The target is RNA exonuclease 4 from Mesangiospermae.

Target sequence: MSNIGLRDNLTNDSGYTRGPQVVALACKMVGGGSDGSLDLCGRVCLIDENENIIFHTYVKPPIPVTNYRYESTGIRSEYLRDAMPLRLVQSKIQNFLCNGEPMWKIRPRGGKARILVGHGLNHYLDRLQLEYPAMMIRDTATYPPLMKTCKLSNSLKYLTQAYLGYDIQTGIQDPYEECVATMRLYMRMRSQKHAVEDHPLASDPQNRNNFASWRQAELERMSPEEMLAISRSDYYCWCLDS

Starting minibinder: MKEILEELLKQIKEADKQLDDLEKRIEANGPDSEESKEDLKELQIVNVYYDRISSEYEVLKRQ

Predicted complex (target, then binder):
Amino acid sequence: MSNIGLRDNLTNDSGYTRGPQVVALACKMVGGGSDGSLDLCGRVCLIDENENIIFHTYVKPPIPVTNYRYESTGIRSEYLRDAMPLRLVQSKIQNFLCNGEPMWKIRPRGGKARILVGHGLNHYLDRLQLEYPAMMIRDTATYPPLMKTCKLSNSLKYLTQAYLGYDIQTGIQDPYEECVATMRLYMRMRSQKHAVEDHPLASDPQNRNNFASWRQAELERMSPEEMLAISRSDYYCWCLDS
Amino acid sequence: MKEILEELLKQIKEADKQLDDLEKRIEANGPDSEESKEDLKELQIVNVYYDRISSEYEVLKRQ
């Protein structure tokens, strides 16, 4: 039985590389506006690290739907008629992600807020009317190691085939499938060791200008190839979440 | 290498204290108050700094 002060119950000492729970989020969008081109969240899913469903529901959009986009979403008008209102969906997800922390106080280490994984999350968060700190977000659409082919975002379908070896989005698309794919991509990237040169601190021009003298000595011991690779790194490596 | 890790740990502790002081002021004044606007901006800056030096420490410690 654990008690106050036990190391396991105080795991937040180790910081954000240990402890925060990870969840994945995905949406399926229906169309609003006069031509059906305005994205409205019609269905949302959250899963935990073990791919268990935390939340999986149809969403009643705040304005009328003019195109259900059935061929990709599988959503019919009757599914949304009495669906959970967007405001309630937003409140439940916001509270779950923040996990008792007020938004302004959330930080990567030492807190209870959850790490949020997804593909194209800024659009999903916007359409769900959610706000969440960028430092807690892990987006497979913008993670540089998953963009190395062309410096452009790769589709989730491509990434899933290339890194996980299976196909998705082959018909009617449930957001659960997307949640699973993005969680698996995240876990794969989190478990990989990256060379020091991929670490964002070494490539940050602001930090380079403020380096203490000990950093200079370390740089002088590095090989030319290590130095070049460090100068190219400009992102937070997900392996540091481990 | 030990000296580098000790200096980083000192910087991390100093940044963590700055975060604590800012958070206490924001709590006392209220996060939506005019008095907290500048403290909230500074909090974000120090959070980014803290994250980056903590990441450097972890990278070097793992070697």

Every structure and binding effect described here comes from prediction, not measurement.

What p.Val59Asn and p.Leu60Phe produced together was weaker predicted binding than the starting design. In the binder's second helix, Val59 had rested against target Val196 and His199, while Leu60 had no lasting contact. The mutant could not be placed reliably on the target. Polar asparagine may suit that partly greasy spot poorly, though either change could have been responsible.

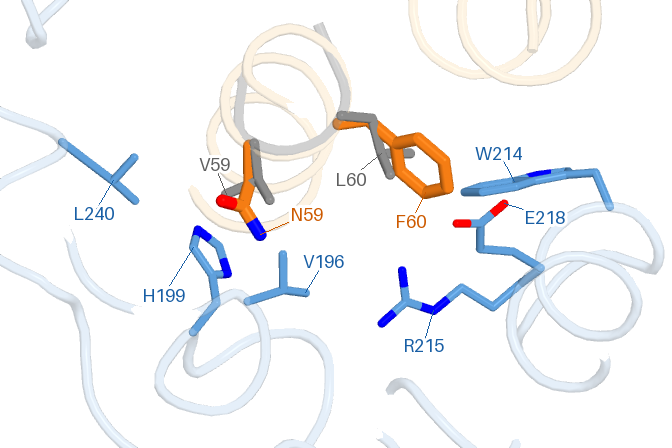
Changes p.Val59Asn and p.Leu60Phe on the earlier pose near target Val196 and His199, with old side chains gray, new ones orange and target residues blue. These views use one predicted model apiece and draw its polar contacts as dashes; the text follows the consensus of the predictions, so the two can differ.

The mutant with p.Leu43Val, p.Asp51Asn and p.Gln63Leu was a drop, predicted to bind worse. Leu43 and Asp51, in the second helix, had touched target Trp104 and Met135 respectively, and the terminal Gln63 had met target Val196. No dependable pose emerged. Valine may have been too short to reach Trp104, but its effect was not isolated.

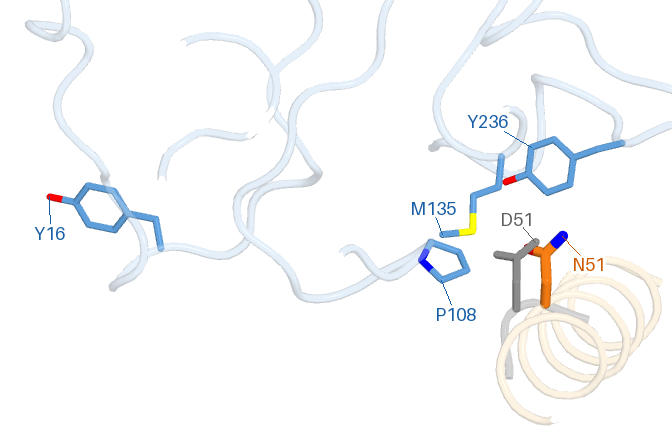
Change p.Asp51Asn near target Pro108, Met135 and Tyr236.

Judged against the running best, p.Leu40Ile, p.Glu56Lys and p.Arg62Met conferred diminished predicted binding. Along the second helix, Leu40 had leaned on target Trp104, Glu56 had lain against target Leu201, and Arg62 had grazed the target's C-terminal end. With a reshaped side chain, a reversed charge and a removed charge all at once, and an uncertain pose, no single cause stood out.

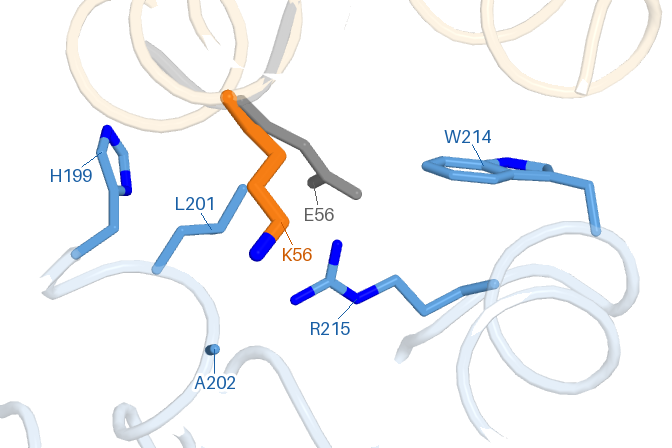
Change p.Glu56Lys on the earlier pose, near target Leu201 and Arg215.

The binder bearing p.Pro31Val, p.Tyr50Asn and p.Glu56Leu underperformed the running best in the prediction. Pro31, in the loop between the helices, had sat against target Trp104. In the second helix, Tyr50 had brushed target Arg109 and Glu56 had met Leu201. Leucine looks a natural partner for another leucine, yet the combination found no convincing placement.

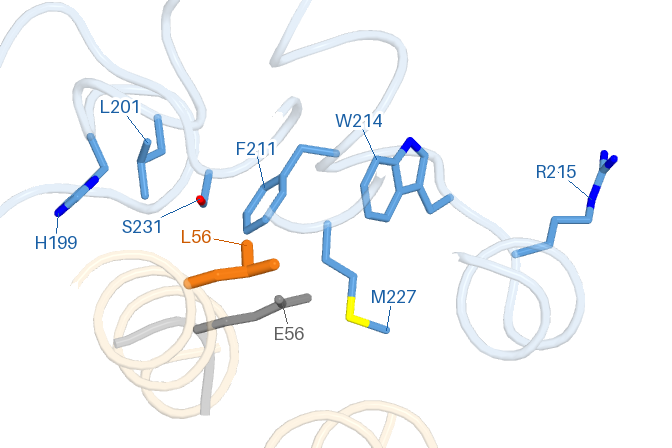
Change p.Glu56Leu near target His199, Leu201 and Trp214.

Once p.Ile4Val was made, the modelled interaction was preserved at about the level of the running best. This position, early in the first helix, had no persistent target contact with either side chain, which probably explains why losing a methyl group mattered little. The pose moved, but the change was not kept.

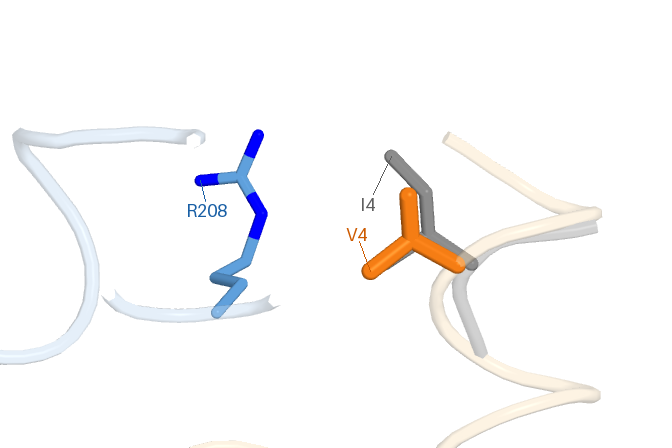
Change p.Ile4Val near target Arg208, with the old binder laid onto the new pose.

Next came the p.Pro31Asn mutant, and the predicted verdict was an impaired binder. The loop proline's contact with target Trp104 gave way to an unresolved pose. Proline stiffens a turn and offers a nonpolar ring to an aromatic neighbor. Losing those features could explain this result, and would also fit the earlier mutant with valine here.

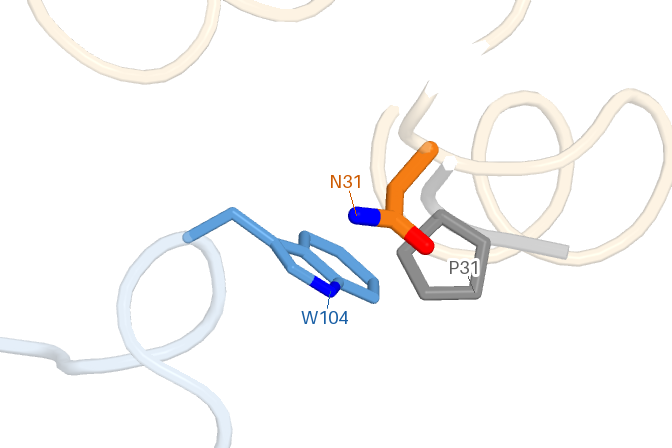
Change p.Pro31Asn beside target Trp104.

What p.Val59Tyr produced was weaker computed binding. The compact valine near the end of the second helix had nestled against target Val196 and His199, whereas the tyrosine mutant had no trustworthy pose. Taken with the asparagine mutant, this suggested a site that prefers something small and nonpolar.

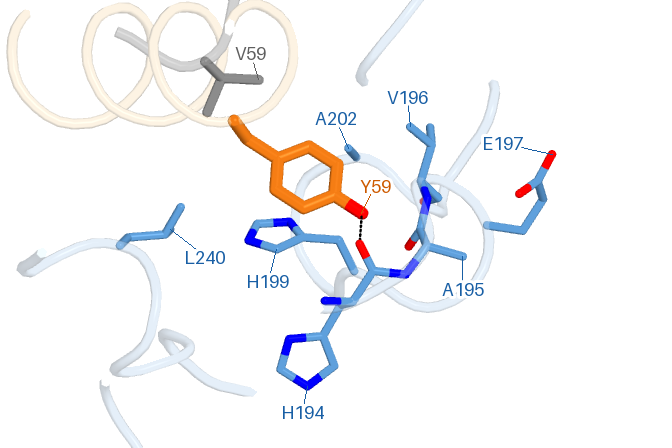
Change p.Val59Tyr near target Val196, His199 and Leu240.

The p.Glu27Trp mutant was a drop, predicted to bind far worse. From the first helix, Glu27 had lain against target Trp104 and formed a salt bridge with target Lys105. Tryptophan cannot supply that negative charge and needs much more room, and either problem might explain why the binder no longer settled into a clear position.

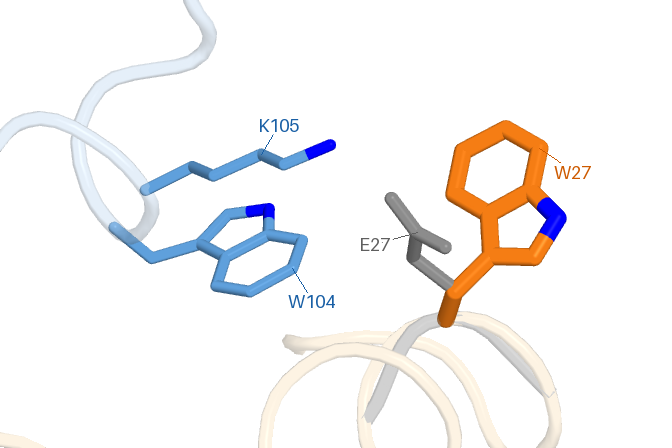
Change p.Glu27Trp on the earlier pose, beside target Trp104 and Lys105.

Judged against the running best, p.Glu56Gly with p.Glu58Ile conferred diminished binding in the model, and the pose became doubtful. Both sit in the second helix, where Glu56 had touched target Leu201 and Glu58 had lacked a regular partner. Glycine removes the side chain and tends to loosen helices, a plausible but unisolated cost.

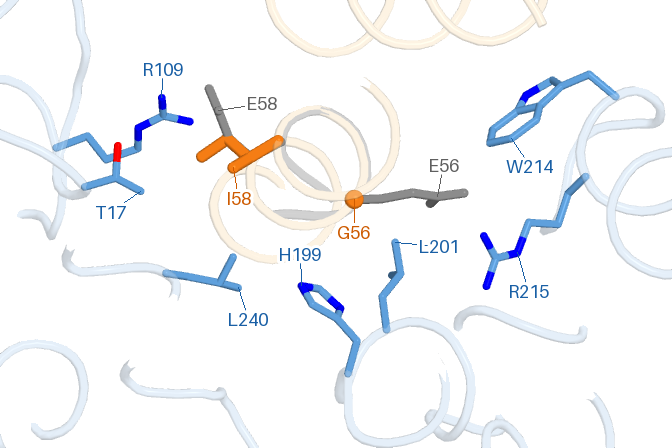
Changes p.Glu56Gly and p.Glu58Ile on the earlier pose, near target Arg109, Leu201 and Leu240.

The binder bearing p.Ser55Tyr and p.Glu56Lys was predicted to underperform the running best. In the second helix, Ser55 had only skimmed target Tyr236 and Leu240, while its neighbor Glu56 met Leu201. The mutant's placement was unreliable, leaving open whether the added bulk, the reversed charge or both were to blame.

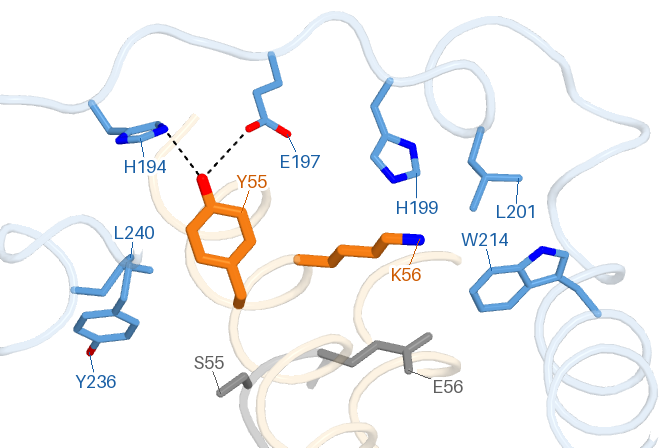
Changes p.Ser55Tyr and p.Glu56Lys near target Leu201, Tyr236 and Leu240.

Once p.Glu23Trp, p.Glu56Ala and p.Leu60Gly were made, the predicted interaction was severely undermined, with no credible pose. Glu23, in the first helix, had touched target Trp104 and Lys105 and paired with Arg107. Losing that salt bridge may have hurt, but the mutant also trimmed the side chain facing target Leu201 and put glycine at a noncontacting spot in the second helix.

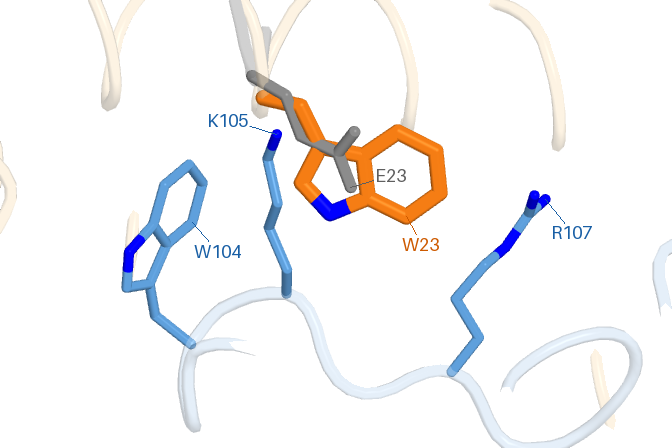
Change p.Glu23Trp near target Trp104, Lys105 and Arg107.

Next came the mutant with p.Ile26Trp, p.Ser55Ile and p.Arg62Leu, and the predicted verdict was a badly impaired binder. Ile26, in the first helix, had pressed against target Trp104, while Ser55 and Arg62 in the second had only light contacts around target Leu240. The pose was uncertain. Crowding at Trp104 was one possible cause among the three changes.

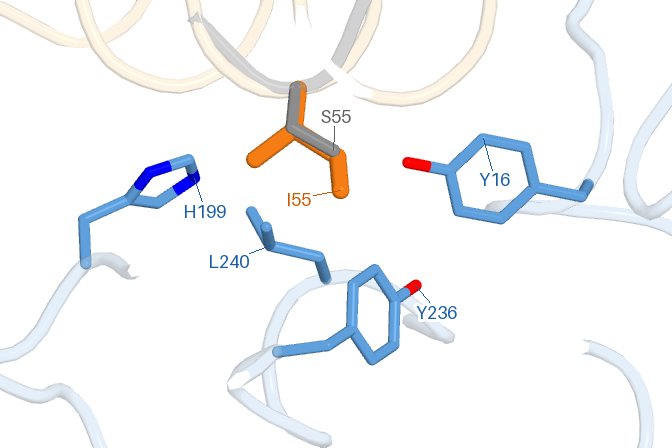
Change p.Ser55Ile on the earlier pose, near target Tyr236 and Leu240.

What p.Asp51Trp produced was much tighter predicted binding, and it became the running best. Midway along the second helix, aspartate had reached only target Met135, but tryptophan lay against Pro108, Met135 and Tyr236. Binder Asn47 and Tyr50 also gained contact with Pro108, and Val59 with target Leu240. A broad ring probably suited this nonpolar patch far better than a small charged group.

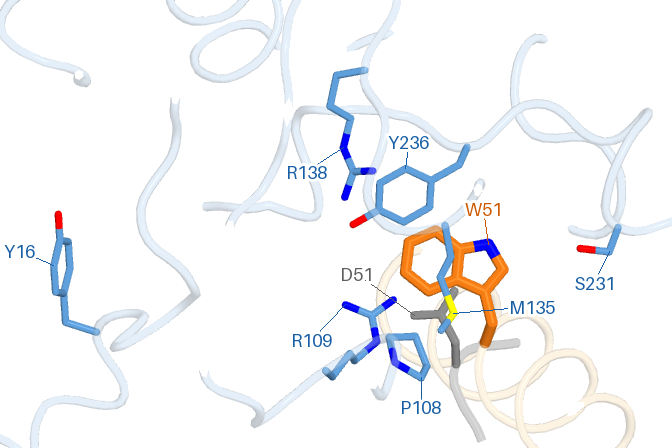
Change p.Asp51Trp among target Pro108, Met135 and Tyr236.

The mutant adding p.Ser55Asn and p.Glu58Lys was a keeper, predicted to bind better than the running best. In the second helix, Asn55 retained the hydrogen bond to target Arg109 and the Tyr236 contact that serine had by then, and also reached Leu240. Where glutamate had merely grazed target Leu240, Lys58 lay against it and Leu10, and hydrogen-bonded to the Leu240 backbone.

These gains apparently outweighed placing lysine near the like-charged Arg109. The pose also shifted, bringing binder Val59 onto target Val196 and moving binder Arg52 away from target Arg215. Both changes were carried forward, with the credit undivided.

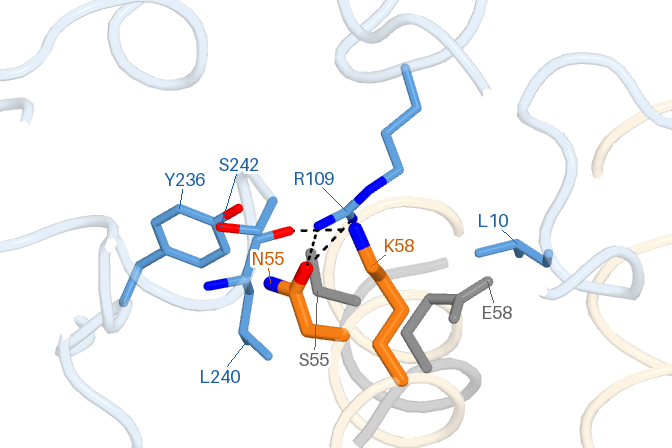
Changes p.Ser55Asn and p.Glu58Lys near target Leu10, Arg109, Tyr236 and Leu240.

Judged against the running best, p.Glu23Asp conferred diminished predicted binding. The shorter acid in the first helix still touched target Lys105 and paired with Arg107, but no longer reached Trp104. Binder Asp16 and Asp20 lost their salt bridges to Arg107, and Leu19 lost its contact there too. Keeping the charge was seemingly not enough to preserve the surrounding network.

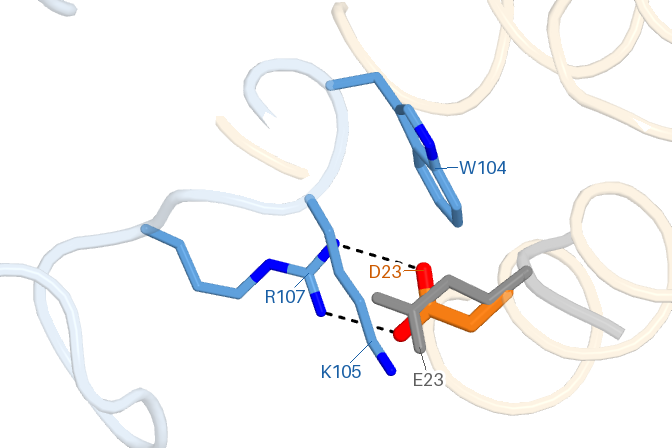
Change p.Glu23Asp near target Trp104, Lys105 and Arg107.

The binder bearing p.Asn55Tyr fell far short of the running best in the prediction. Tyrosine still touched target Tyr236 and Leu240, but traded the hydrogen bond with Arg109 for one to the Tyr235 backbone. The pose shifted, and binder Ser54 and Lys58 lost their hydrogen bonds to Arg109 and Leu240. New contacts with target Arg7 did not compensate. The ring was probably too large for this spot on the second helix, consistent with the earlier tyrosine mutant.

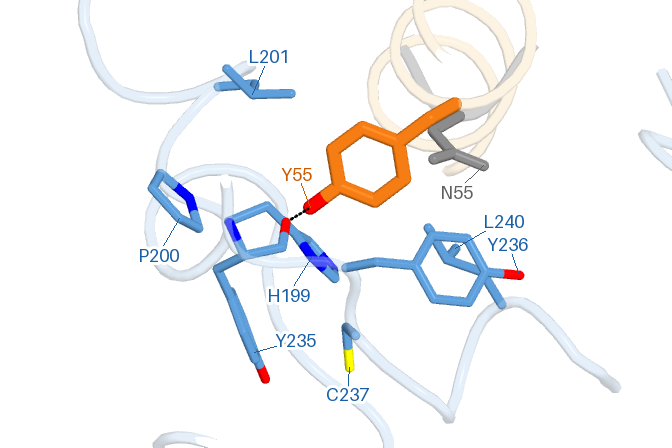
Change p.Asn55Tyr near target Tyr235, Tyr236 and Leu240.

Once p.Glu23Asp, p.Asn47Val and p.Tyr50Asp were made together, the predicted interaction was strengthened, and all three were kept. In the second helix, Val47 lay against target Arg107 and Met135, where asparagine had touched Pro108. Asp50 replaced tyrosine's hydrogen bond to target Asp8 with a salt bridge to Arg109, which binder Asp16 now also engaged.

Asp23 again lost Trp104, and the same neighboring contacts with Arg107 disappeared. Since that change had been unfavorable alone, the gain likely came from Val47, Asp50 or both.

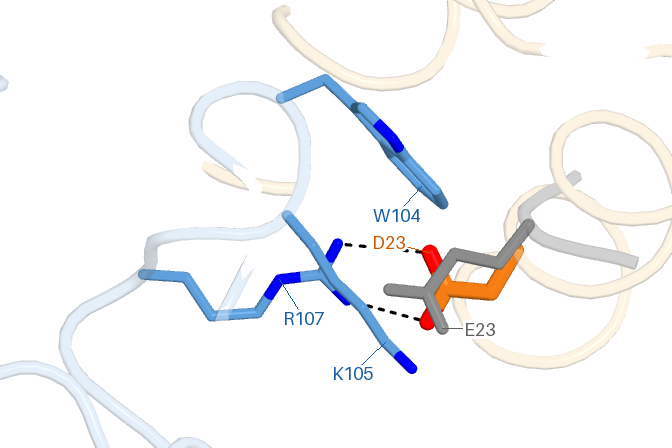
Change p.Glu23Asp near target Trp104, Lys105 and Arg107.

That mutant was the best overall, with a confidently modelled interface and far better predicted binding than the start. It carried p.Glu23Asp, p.Asn47Val, p.Tyr50Asp, p.Asp51Trp, p.Ser55Asn and p.Glu58Lys.

Final sequence: MKEILEELLKQIKEADKQLDDLDKRIEANGPDSEESKEDLKELQIVVVYDWRISNEYKVLKRQ

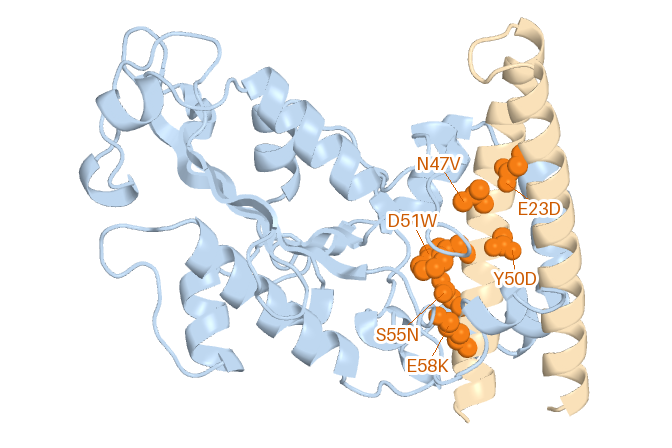
The final complex, with the target pale blue, the binder pale orange and side chains that differ from the start as orange spheres.

Against this target, the predictions most clearly favor a large aromatic side chain at binder position 51, covering target Pro108, Met135 and Tyr236. They also favor keeping binder Ile26, Pro31, Leu40 and Leu43 around target Trp104, although only the proline was changed alone. Acids at binder positions 27, 23, and 16 and 50 complement the target's Lys105, Arg107 and Arg109 respectively. Around target Leu240, the favored set is a modest polar residue at 55, lysine at 58 and a compact nonpolar residue at 59. Valine at 47 adds contact with target Met135, though, like Asp50, Asn55 and Lys58, it was tested only in combination.

The predictions argue against tyrosine at 55 or 59, trading the acid at 27 for tryptophan, replacing the loop proline, and shortening Glu23 by itself. Bulk was rewarded where a nonpolar patch appeared to have room for it, and was costly where it displaced a salt bridge or hydrogen bonds.